Side-chain replacements in a minibinder against a cyprinid B30.2/SPRY protein

The surface covered by the binder ran along a helix near the target's amino terminus and onto neighbouring strands, combining nonpolar side chains with several charged ones. The target was a B30.2/SPRY domain-containing protein from Cyprinidae, the carp family, and the binder was a 65-residue protein of three helices. All structures and outcomes here were computed by structure prediction, and none was tested experimentally.

Target sequence: MEKAARVEFFTDLVHSIERLDVTLDPDTAHPNLILSDYRKQVRFGEVSQDLQDNPERFDSGVCVLGKERFSSGGFYFEVQVKGKTDWDLGVVRQSINRKEKIAGSSSDGYWIVILRNGNEYKAFAGPSVSLSLRVKPQRVGVFVDYEEGLVSFYDVESSSHIYSYTDQSFIEKLLSISRPTDHHTCQLQ

Starting binder sequence: DLKDEFGDLADDEKLMKFLWFPKFPQFLAFARKIREQEKQNKKLSEEEVIRQSIEFLKEVKKELQ

This is the structural model for those sequences.
């Protein structure tokens, strides 16, 4: 990468980071998910909605994707997870299977961090990796550097690192993924 | 010049990995600081953003050493 291109990349990141506008895509949402607040919030509903099935809709994984596609450069978004005991979030490749269970590993095109049972944090870098967090995150930041093969997760409120997938080979467009598993709301910011 | 100095810092692979991997929260705070200055009804010039970015990267580099 030429010096001029690296300067432009860095300065574009400085200006774009708080302006990531991830909007949830209702066409991908599992029927149990309820989207609200201009498609910026998602929560789990106990009653499955009577929605038209389509090729893009999840029917086994209780997940929803963002509309935005990432295919170059650096991208950052935040998800508020305050009060949640269970969630998945991160990015996935565009070609993931929507109709079967989510495999969840980076070799399958999932770059996610999960919370289970209020205190069990994991990543899936082939085998699962248990993560030790000193403070329960209320807002998680996700940064992607497409060219460097990096997906990093941060606790926004404490300004601390959670986990990074490094040296990945991205060849497809990437999309954000969210899985709320209780009635609490995930909100994209 | 400033662009050459910034380019040399941005080409430092060890520094950039350190910034993105353990020090991204500091980058986020820096980006918010730049945007707060721009909210004061004046957009910073490209040269001013570069100058502040150089200062920021030098501070991060001190932590790497």
């Amino acid at each position: 990468m030429e010096k001029a291109a690296r300067v432009e990349f860095f300065t574009d990141l400085v200006h774009s980071i708080e302006r990531l506008d991830v909007t949830l895509d209702p066409d991908t949402a599992h029927p149990n998910l309820i989207l609200s607040d201009y498609r910026k919030q998602v929560r789990f509903g106990e009653v499955s909605q009577d929605l038209q099935d389509n090729p893009e809709r999840f029917d086994s994984g209780v997940c929803v994707l963002g509309k935005e596609r990432f295919s170059s450069g650096g991208f950052y978004f935040e998800v508020q997870v305050k009060g949640k005991t269970d969630w998945d979030l991160g990015v996935v490749r565009q070609s993931i299977n929507r109709k079967e269970k989510i495999a969840g590993s980076s070799s399958d095109g999932y770059w996610i961090v999960i919370l289970r049972n209020g205190n069990e944090y994991k990543a899936f870098a082939g085998p699962s990796v248990s993560l030790s967090l000193r403070v329960k995150p209320q807002r998680v930041g996700v940064f992607v550097d497409y060219e460097e093969g990096l997906v990093s997760f941060y606790d926004v409120e404490s300004s601390s690192h959670i986990y990074s997938y490094t040296d990945q080979s991205f060849i497809e467009k990437l999309l954000s993924i969210s899985r709320p598993t209780d009635h609490h709301t995930c909100q994209l910011q | 010049d400033l662009k050459d100095e910034f380019g040399d810092l941005a080409d430092d692979e060890k520094l950039m990995k350190f910034l993105w991997f353990p020090k991204f929260p500091q980058f986020l705070a820096f980006a918010r600081k730049i945007r707060e200055q721009e909210k004061q009804n004046k957009k910073l010039s490209e040269e001013e953003v570069i100058r502040q970015s150089i200062e920021f990267l030098k501070e991060v580099k001190k932590e790497l050493q």

The binder's second helix lay across the target helix from Phe9 to Glu18 and reached the target's strand residues Tyr76, Phe143 and Tyr154. Its first and third helices also met the target helix. Each trial altered the working design, meaning the best design up to that point.

Trial 1 changed binder Phe27 to Leu. The phenylalanine had rested against target Phe10, Leu13, Val14 and Ile17. The replacement was expected to reduce affinity and was dropped. The variant could not be placed confidently on the target, perhaps because leucine was too small to span this nonpolar stretch as the ring had.

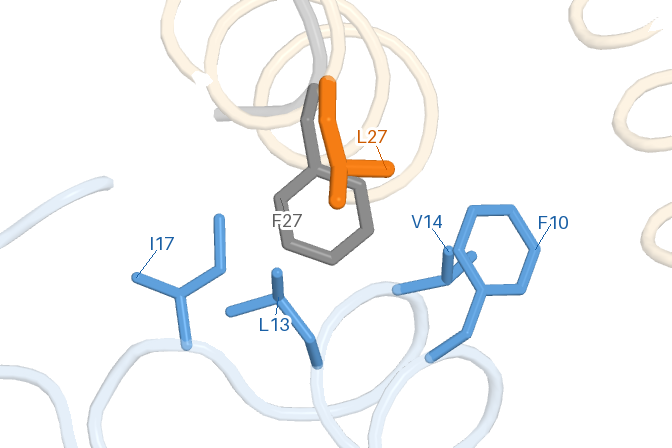
Binder Phe27 to Leu, with the old side chain in gray, the new one in orange, and target Phe10, Leu13, Val14 and Ile17 in blue. Here and below, any dashes link polar atoms that lie close in one sampled model; the description keeps to bonds found in a majority of the models.

Trial 2 combined binder Phe6 to Gln, Asp11 to Glu, Phe27 to His and Ile50 to Leu. Phe6 had touched target Val7, Phe10 and Thr11, while Asp11 had met target Lys3 and formed a salt bridge with Arg6. Phe27 had covered its nonpolar stretch, and Ile50 had no consistent contact. A large reduction in affinity was predicted, so none was kept. The binding arrangement became uncertain. Exchanging two hydrophobic rings for polar groups was a plausible cause, though the effects could not be separated.

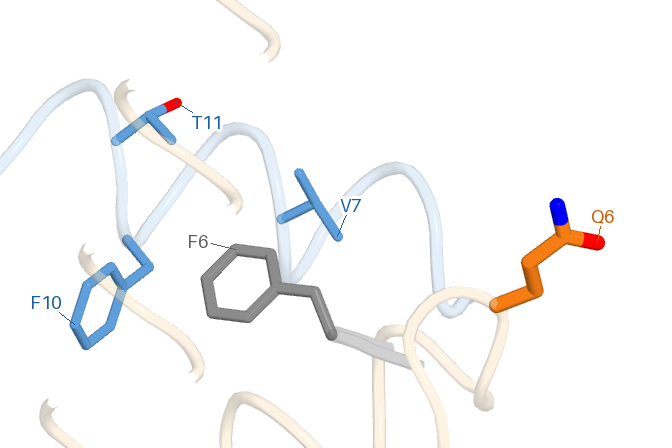
Binder Phe6 to Gln beside target Val7, Phe10 and Thr11, with the variant overlaid on the earlier pose.

Trial 3 changed binder Phe24 to His, at a position contacting target Ile17, Tyr76, Phe143 and Tyr154. This was expected to reduce affinity sharply, and Phe24 stayed. No reliable complex emerged. Histidine is smaller and more polar than phenylalanine, and burying its nitrogens in this largely aromatic site was probably costly.

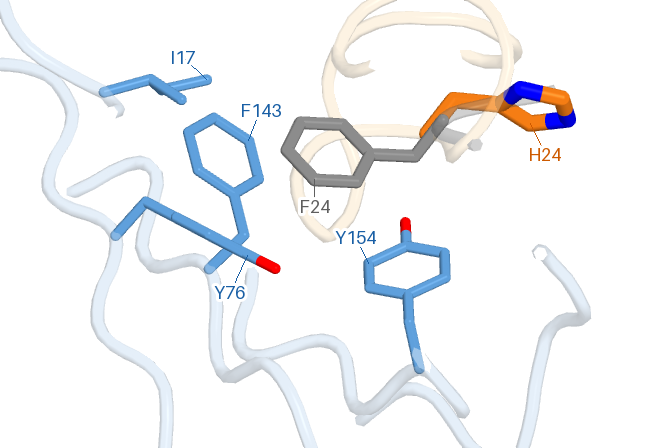
Binder Phe24 to His, superimposed on the earlier pose, with target Ile17, Tyr76, Phe143 and Tyr154.

In trial 4, binder Glu38 to Gln altered a residue hydrogen-bonded to target His15. Predicted affinity was essentially unchanged, and the working design retained glutamate. Glutamine only grazed His15, while binder Phe21 gained contact with target Leu150 and binder Ala31 lost contact with target Val14. The hydrogen bond apparently contributed little.

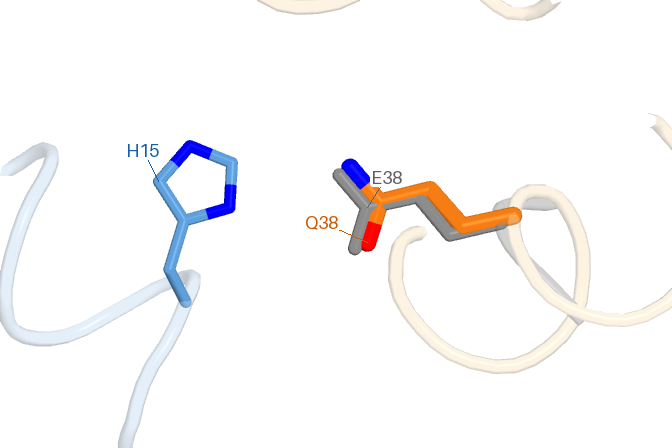
Binder Glu38 to Gln next to target His15.

Trial 5 changed binder Pro25 to Gln. Proline had lain against target Tyr154, Ser159 and Ser160. Affinity was expected to stay about level, and the replacement was not adopted. Glutamine touched only Ser159, and the salt bridge from binder Arg32 to target Glu78 disappeared, suggesting some tolerance in these contacts.

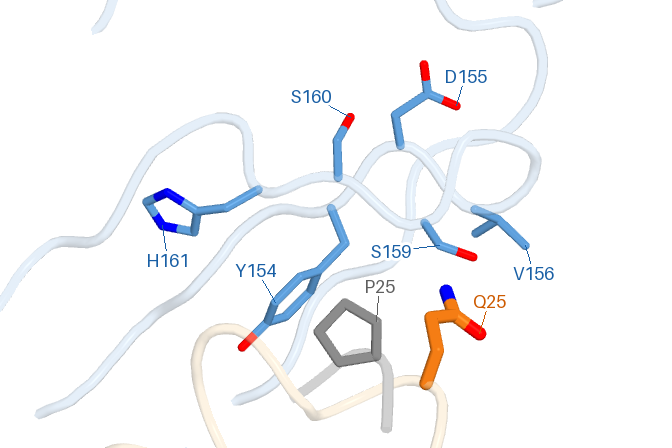
Binder Pro25 to Gln near target Tyr154, Ser159 and Ser160.

Trial 6 changed binder Trp20 to His. Tryptophan had nestled among target Phe9, Phe10, Leu13, Phe143 and Leu150, with a backbone hydrogen bond to target Tyr154. The prediction was for reduced affinity, so tryptophan remained. The variant's position was unresolved, but a small polar ring seemed a poor match for such hydrophobic neighbours.

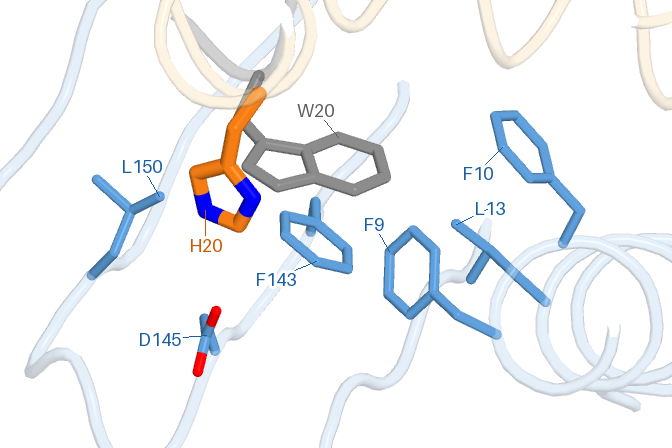
Binder Trp20 to His among target Phe9, Phe10, Leu13, Phe143 and Leu150.

Trial 7 brought together binder Asp8 to Ala, Pro25 to Gln, Leu28 to Tyr and Ile50 to Val. Asp8 had paired with target Lys3, Pro25 had sat by target Tyr154, Ser159 and Ser160, and Leu28 had touched target Ile17 and Tyr76. Ile50 had no regular partner. The set was expected to reduce affinity and was discarded. New contacts could not be assigned reliably. Since Pro25 to Gln alone had been neutral, the loss probably arose from the other replacements or their combination.

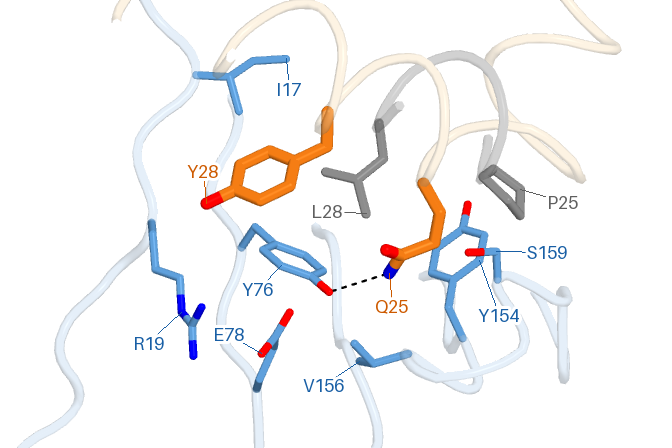
Binder Pro25 to Gln and Leu28 to Tyr, with target Ile17, Tyr76, Tyr154 and Ser159.

Trial 8 changed binder Arg32 to Phe. Arginine had formed salt bridges with target Glu18 and Glu78. Computed affinity was reduced, leaving the working design as it was. There was no dependable model of the complex, though a nonpolar ring would likely offer little to two negatively charged neighbours.

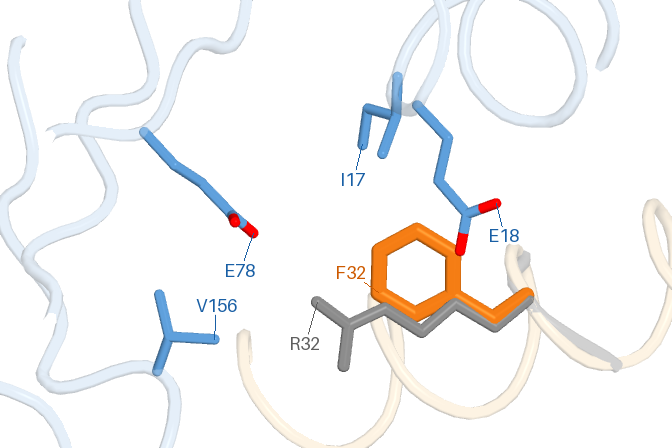
Binder Arg32 to Phe near target Glu18 and Glu78, with the variant laid over the earlier pose.

Trial 9 changed binder Phe24 to Tyr, in the site lined by target Ile17, Tyr76, Phe143 and Tyr154. This replacement was expected to reduce affinity and was set aside. The variant had no clear placement. Tyrosine adds only a hydroxyl group, so this result and the histidine result together suggested a site that disfavored polar atoms on the ring.

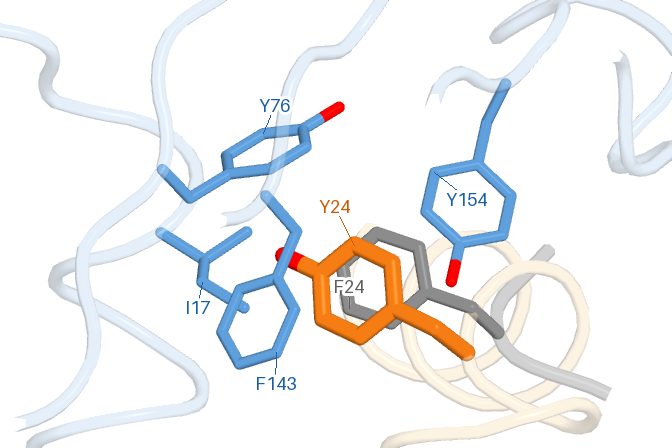
Binder Phe24 to Tyr among target Ile17, Tyr76, Phe143 and Tyr154.

Trial 10 combined binder Phe24 to Met, Leu28 to Trp, Arg32 to Asn and Ser53 to Ile. On the target, the original residues had contacted, respectively, the aromatic site around Phe143, Ile17 and Tyr76, Glu18 and Glu78, and Phe10. Reduced affinity was predicted, and all four were dropped. The bound arrangement was uncertain. Altered packing and lost charge pairing could both have contributed.

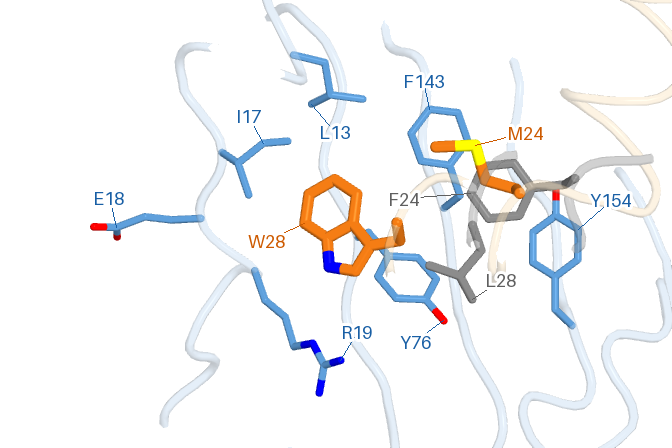
Binder Phe24 to Met and Leu28 to Trp beside target Ile17, Tyr76, Phe143 and Tyr154.

Trial 11 changed binder Arg35 to His. Arginine had leaned on target His15 and Glu18, hydrogen-bonding to the backbone of the former and forming a salt bridge with the latter. The replacement was expected to enhance affinity greatly and entered the working design. Histidine still touched both residues but hydrogen-bonded to the backbone of target Val14, while binder Glu38 lost its bond to target His15. A compact ring may have fitted the helix more closely, with less flexibility to give up on binding, outweighing the lost salt bridge.

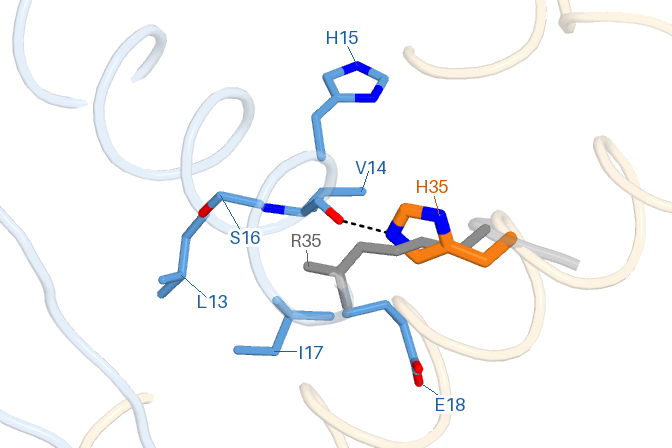
Binder Arg35 to His alongside target Val14, His15 and Glu18.

Trial 12, now with His35 in place, changed binder Leu57 to Ile. Leucine had touched target Phe10. A steep reduction in affinity was expected, so leucine stayed. Isoleucine still reached Phe10. Elsewhere, binder Phe6 lost target Thr11, binder Ile50 gained target Val7, and binder Glu38 recovered its bond to target His15. These contacts did not explain so large a loss, although isoleucine's branch near the backbone might have disturbed helix packing.

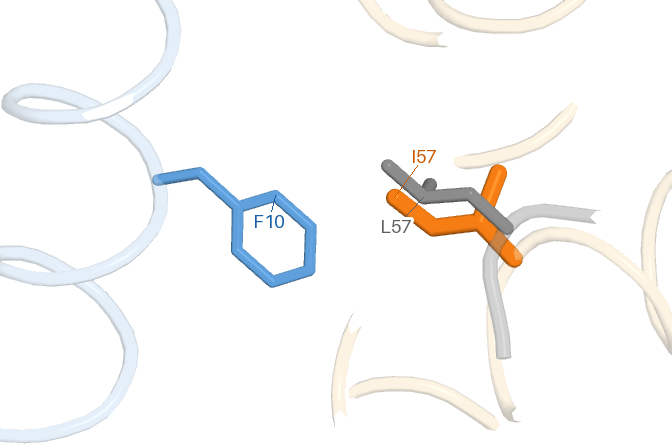
Binder Leu57 to Ile beside target Phe10.

Trial 13 introduced binder Asp11 to Lys, Glu13 to Ala, Leu28 to Thr and Phe56 to Leu. In the working design, both acidic residues had formed salt bridges with target Arg6, and Asp11 had also touched target Lys3. Leu28 had met target Ile17 and Tyr76, and Phe56 had met target Phe10. Together the replacements were expected to reduce affinity severely, and they were not retained. No trustworthy placement was found. Charge repulsion near Arg6 and diminished hydrophobic contact were both possible reasons.

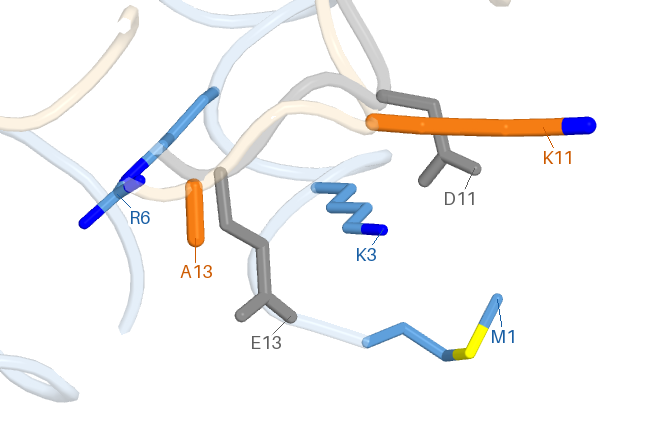
Binder Asp11 to Lys and Glu13 to Ala near target Met1, Lys3 and Arg6.

Trial 14 changed binder Trp20 to Phe. At this stage, tryptophan contacted target Phe9, Phe10, Leu13 and Phe143 and made its backbone hydrogen bond to target Tyr154. Enhanced affinity was predicted, and Phe20 joined His35 in the working design. Phenylalanine kept those nonpolar contacts without the hydrogen bond, and binder Phe21 gained contact with target Thr166. Considered alongside the histidine variant, this suggested that a hydrophobic ring mattered more here than tryptophan's full size.

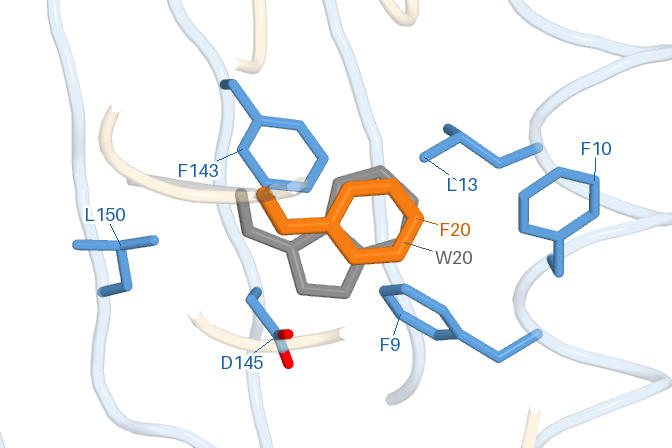
Binder Trp20 to Phe among target Phe9, Phe10, Leu13 and Phe143.

Trial 15 combined binder Phe6 to Leu, Lys14 to Glu, Arg32 to Lys and Val60 to Ile. Phe6 had covered target Val7, Phe10 and Thr11, and Arg32 had bridged target Glu18 and Glu78. The other two had no lasting target contacts. The combination was expected to reduce affinity greatly and was dropped. Leu6 reached only Val7, Lys32 held neither salt bridge, and contacts shifted around target Lys3, Arg6 and Val7. The shorter side chains may have lacked the necessary reach, but no single replacement could be blamed.

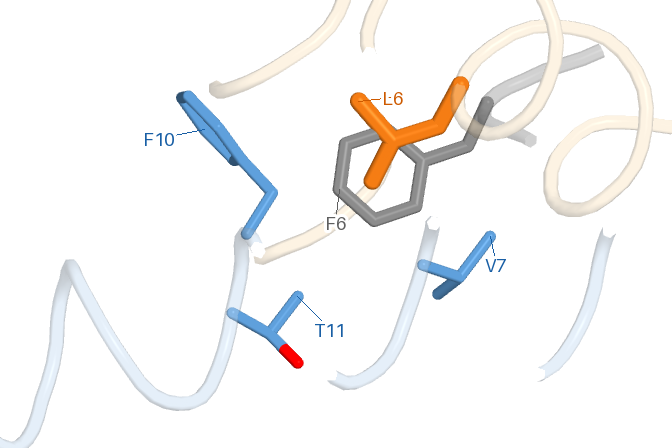
Binder Phe6 to Leu with target Val7, Phe10 and Thr11.

Trial 16 comprised binder Glu13 to Tyr, Lys17 to Ile, Phe21 to Ile and Phe27 to Met. Glu13 had paired with target Arg6, and Lys17 had brushed target Glu148. Phe21 had touched target Leu150, Ser164 and Thr166, while Phe27 had spanned target Phe10, Leu13, Val14 and Ile17. Predicted affinity was much reduced, so the working design stood. Tyr13 scarcely reached target Arg6, and binder Ile17 had no stable contact. Ile21 met target Leu150 and His161, with a backbone hydrogen bond to target Tyr154, and Met27 shifted to target Phe9, Phe10 and Leu13. Losing a salt bridge and two rings together probably outweighed the new contacts.

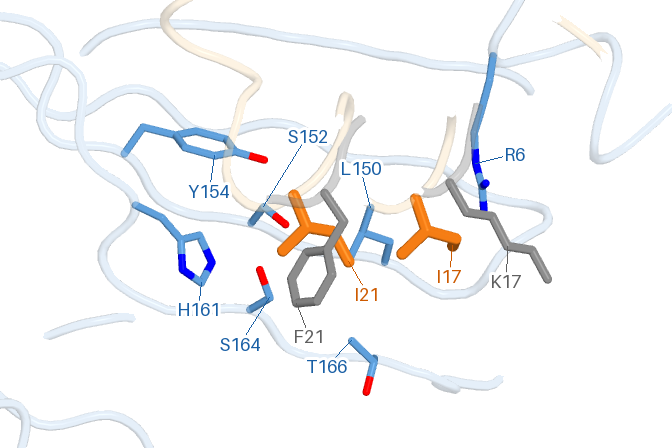
Binder Phe21 to Ile and Lys17 to Ile near target Leu150, Tyr154, His161, Ser164 and Thr166.

Trial 17 changed binder Leu28 to Phe, where leucine had rested on target Ile17 and Tyr76. This was expected to reduce affinity strongly, and leucine was retained. Phenylalanine touched the same residues, and binder Glu38 regained its bond to target His15, but binder Ala10 and Glu13 lost their contacts with target Val7 and Arg6, respectively. The larger ring may have tilted the binder, loosening a distant part of the interface.

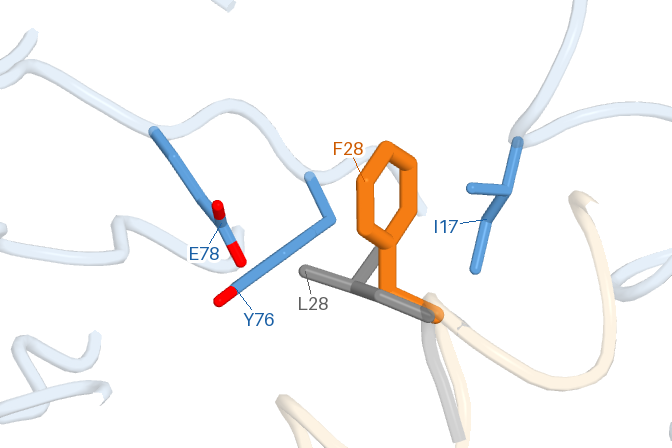
Binder Leu28 to Phe beside target Ile17, Tyr76 and Glu78, with the old binder overlaid on the new pose.

Trial 18 combined binder Lys3 to Tyr, Pro22 to Glu, Lys23 to Arg and Lys39 to Arg. None of the original residues had consistently touched the target. The set was expected to enhance affinity, and all four were carried forward. Arg39 formed a salt bridge with target Glu18, while the other three still lacked regular partners. Binder Phe21 gained target Glu148, and binder Phe20 lost target Phe10. The new salt bridge may have helped, as might removing a proline from a helix, but neither was tested alone.

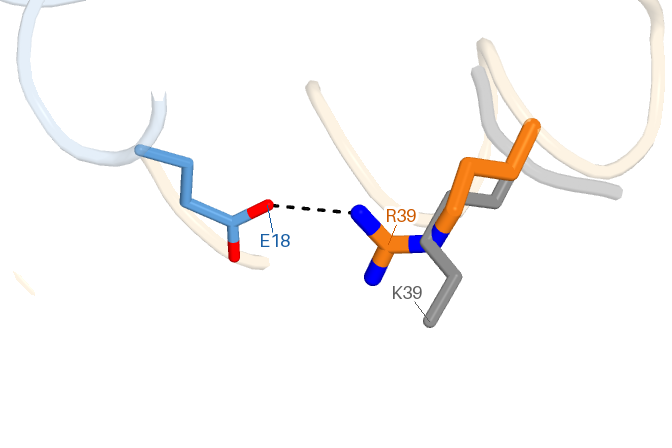
Binder Lys39 to Arg beside target Glu18.

The design from trial 18 was the best overall, with a confidently modelled interface and greatly enhanced predicted affinity relative to the start. It carried Lys3 to Tyr, Trp20 to Phe, Pro22 to Glu, Lys23 to Arg, Arg35 to His and Lys39 to Arg.

Final binder sequence: DLYDEFGDLADDEKLMKFLFFERFPQFLAFARKIHEQERQNKKLSEEEVIRQSIEFLKEVKKELQ

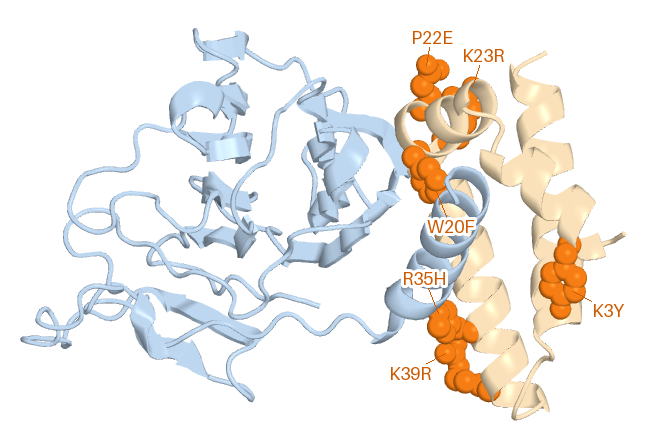
The final complex, with the target in pale blue, the binder in pale orange, and side chains that differ from the start as orange spheres.

Against this target, the predictions favored a hydrophobic core of contacts from the binder's second helix. Phenylalanines at binder positions 20, 24 and 27 covered the target helix from Phe9 to Ile17 and the adjoining Tyr76, Phe143 and Tyr154. Leucine suited binder position 28, and binder Phe6, Phe56 and Leu57 gathered around target Phe10. Toward the edges, the favored design placed histidine at binder position 35 against the target helix, arginines at 32 and 39 facing target Glu78 and Glu18, and aspartates at 8 and 11 facing target Lys3 and Arg6. Of these polar choices, only His35 and Arg32 were supported by single replacements. Binder positions 25 and 38 tolerated glutamine.

The predictions disfavored polar rings at binder positions 20 and 24, a smaller aliphatic side chain at 27, a bulky ring at 28, a nonpolar ring at 32 and isoleucine at 57. Within the hydrophobic contacts, they favored matching each site's size and shape, since even an exchange between two nonpolar residues could carry a large predicted cost.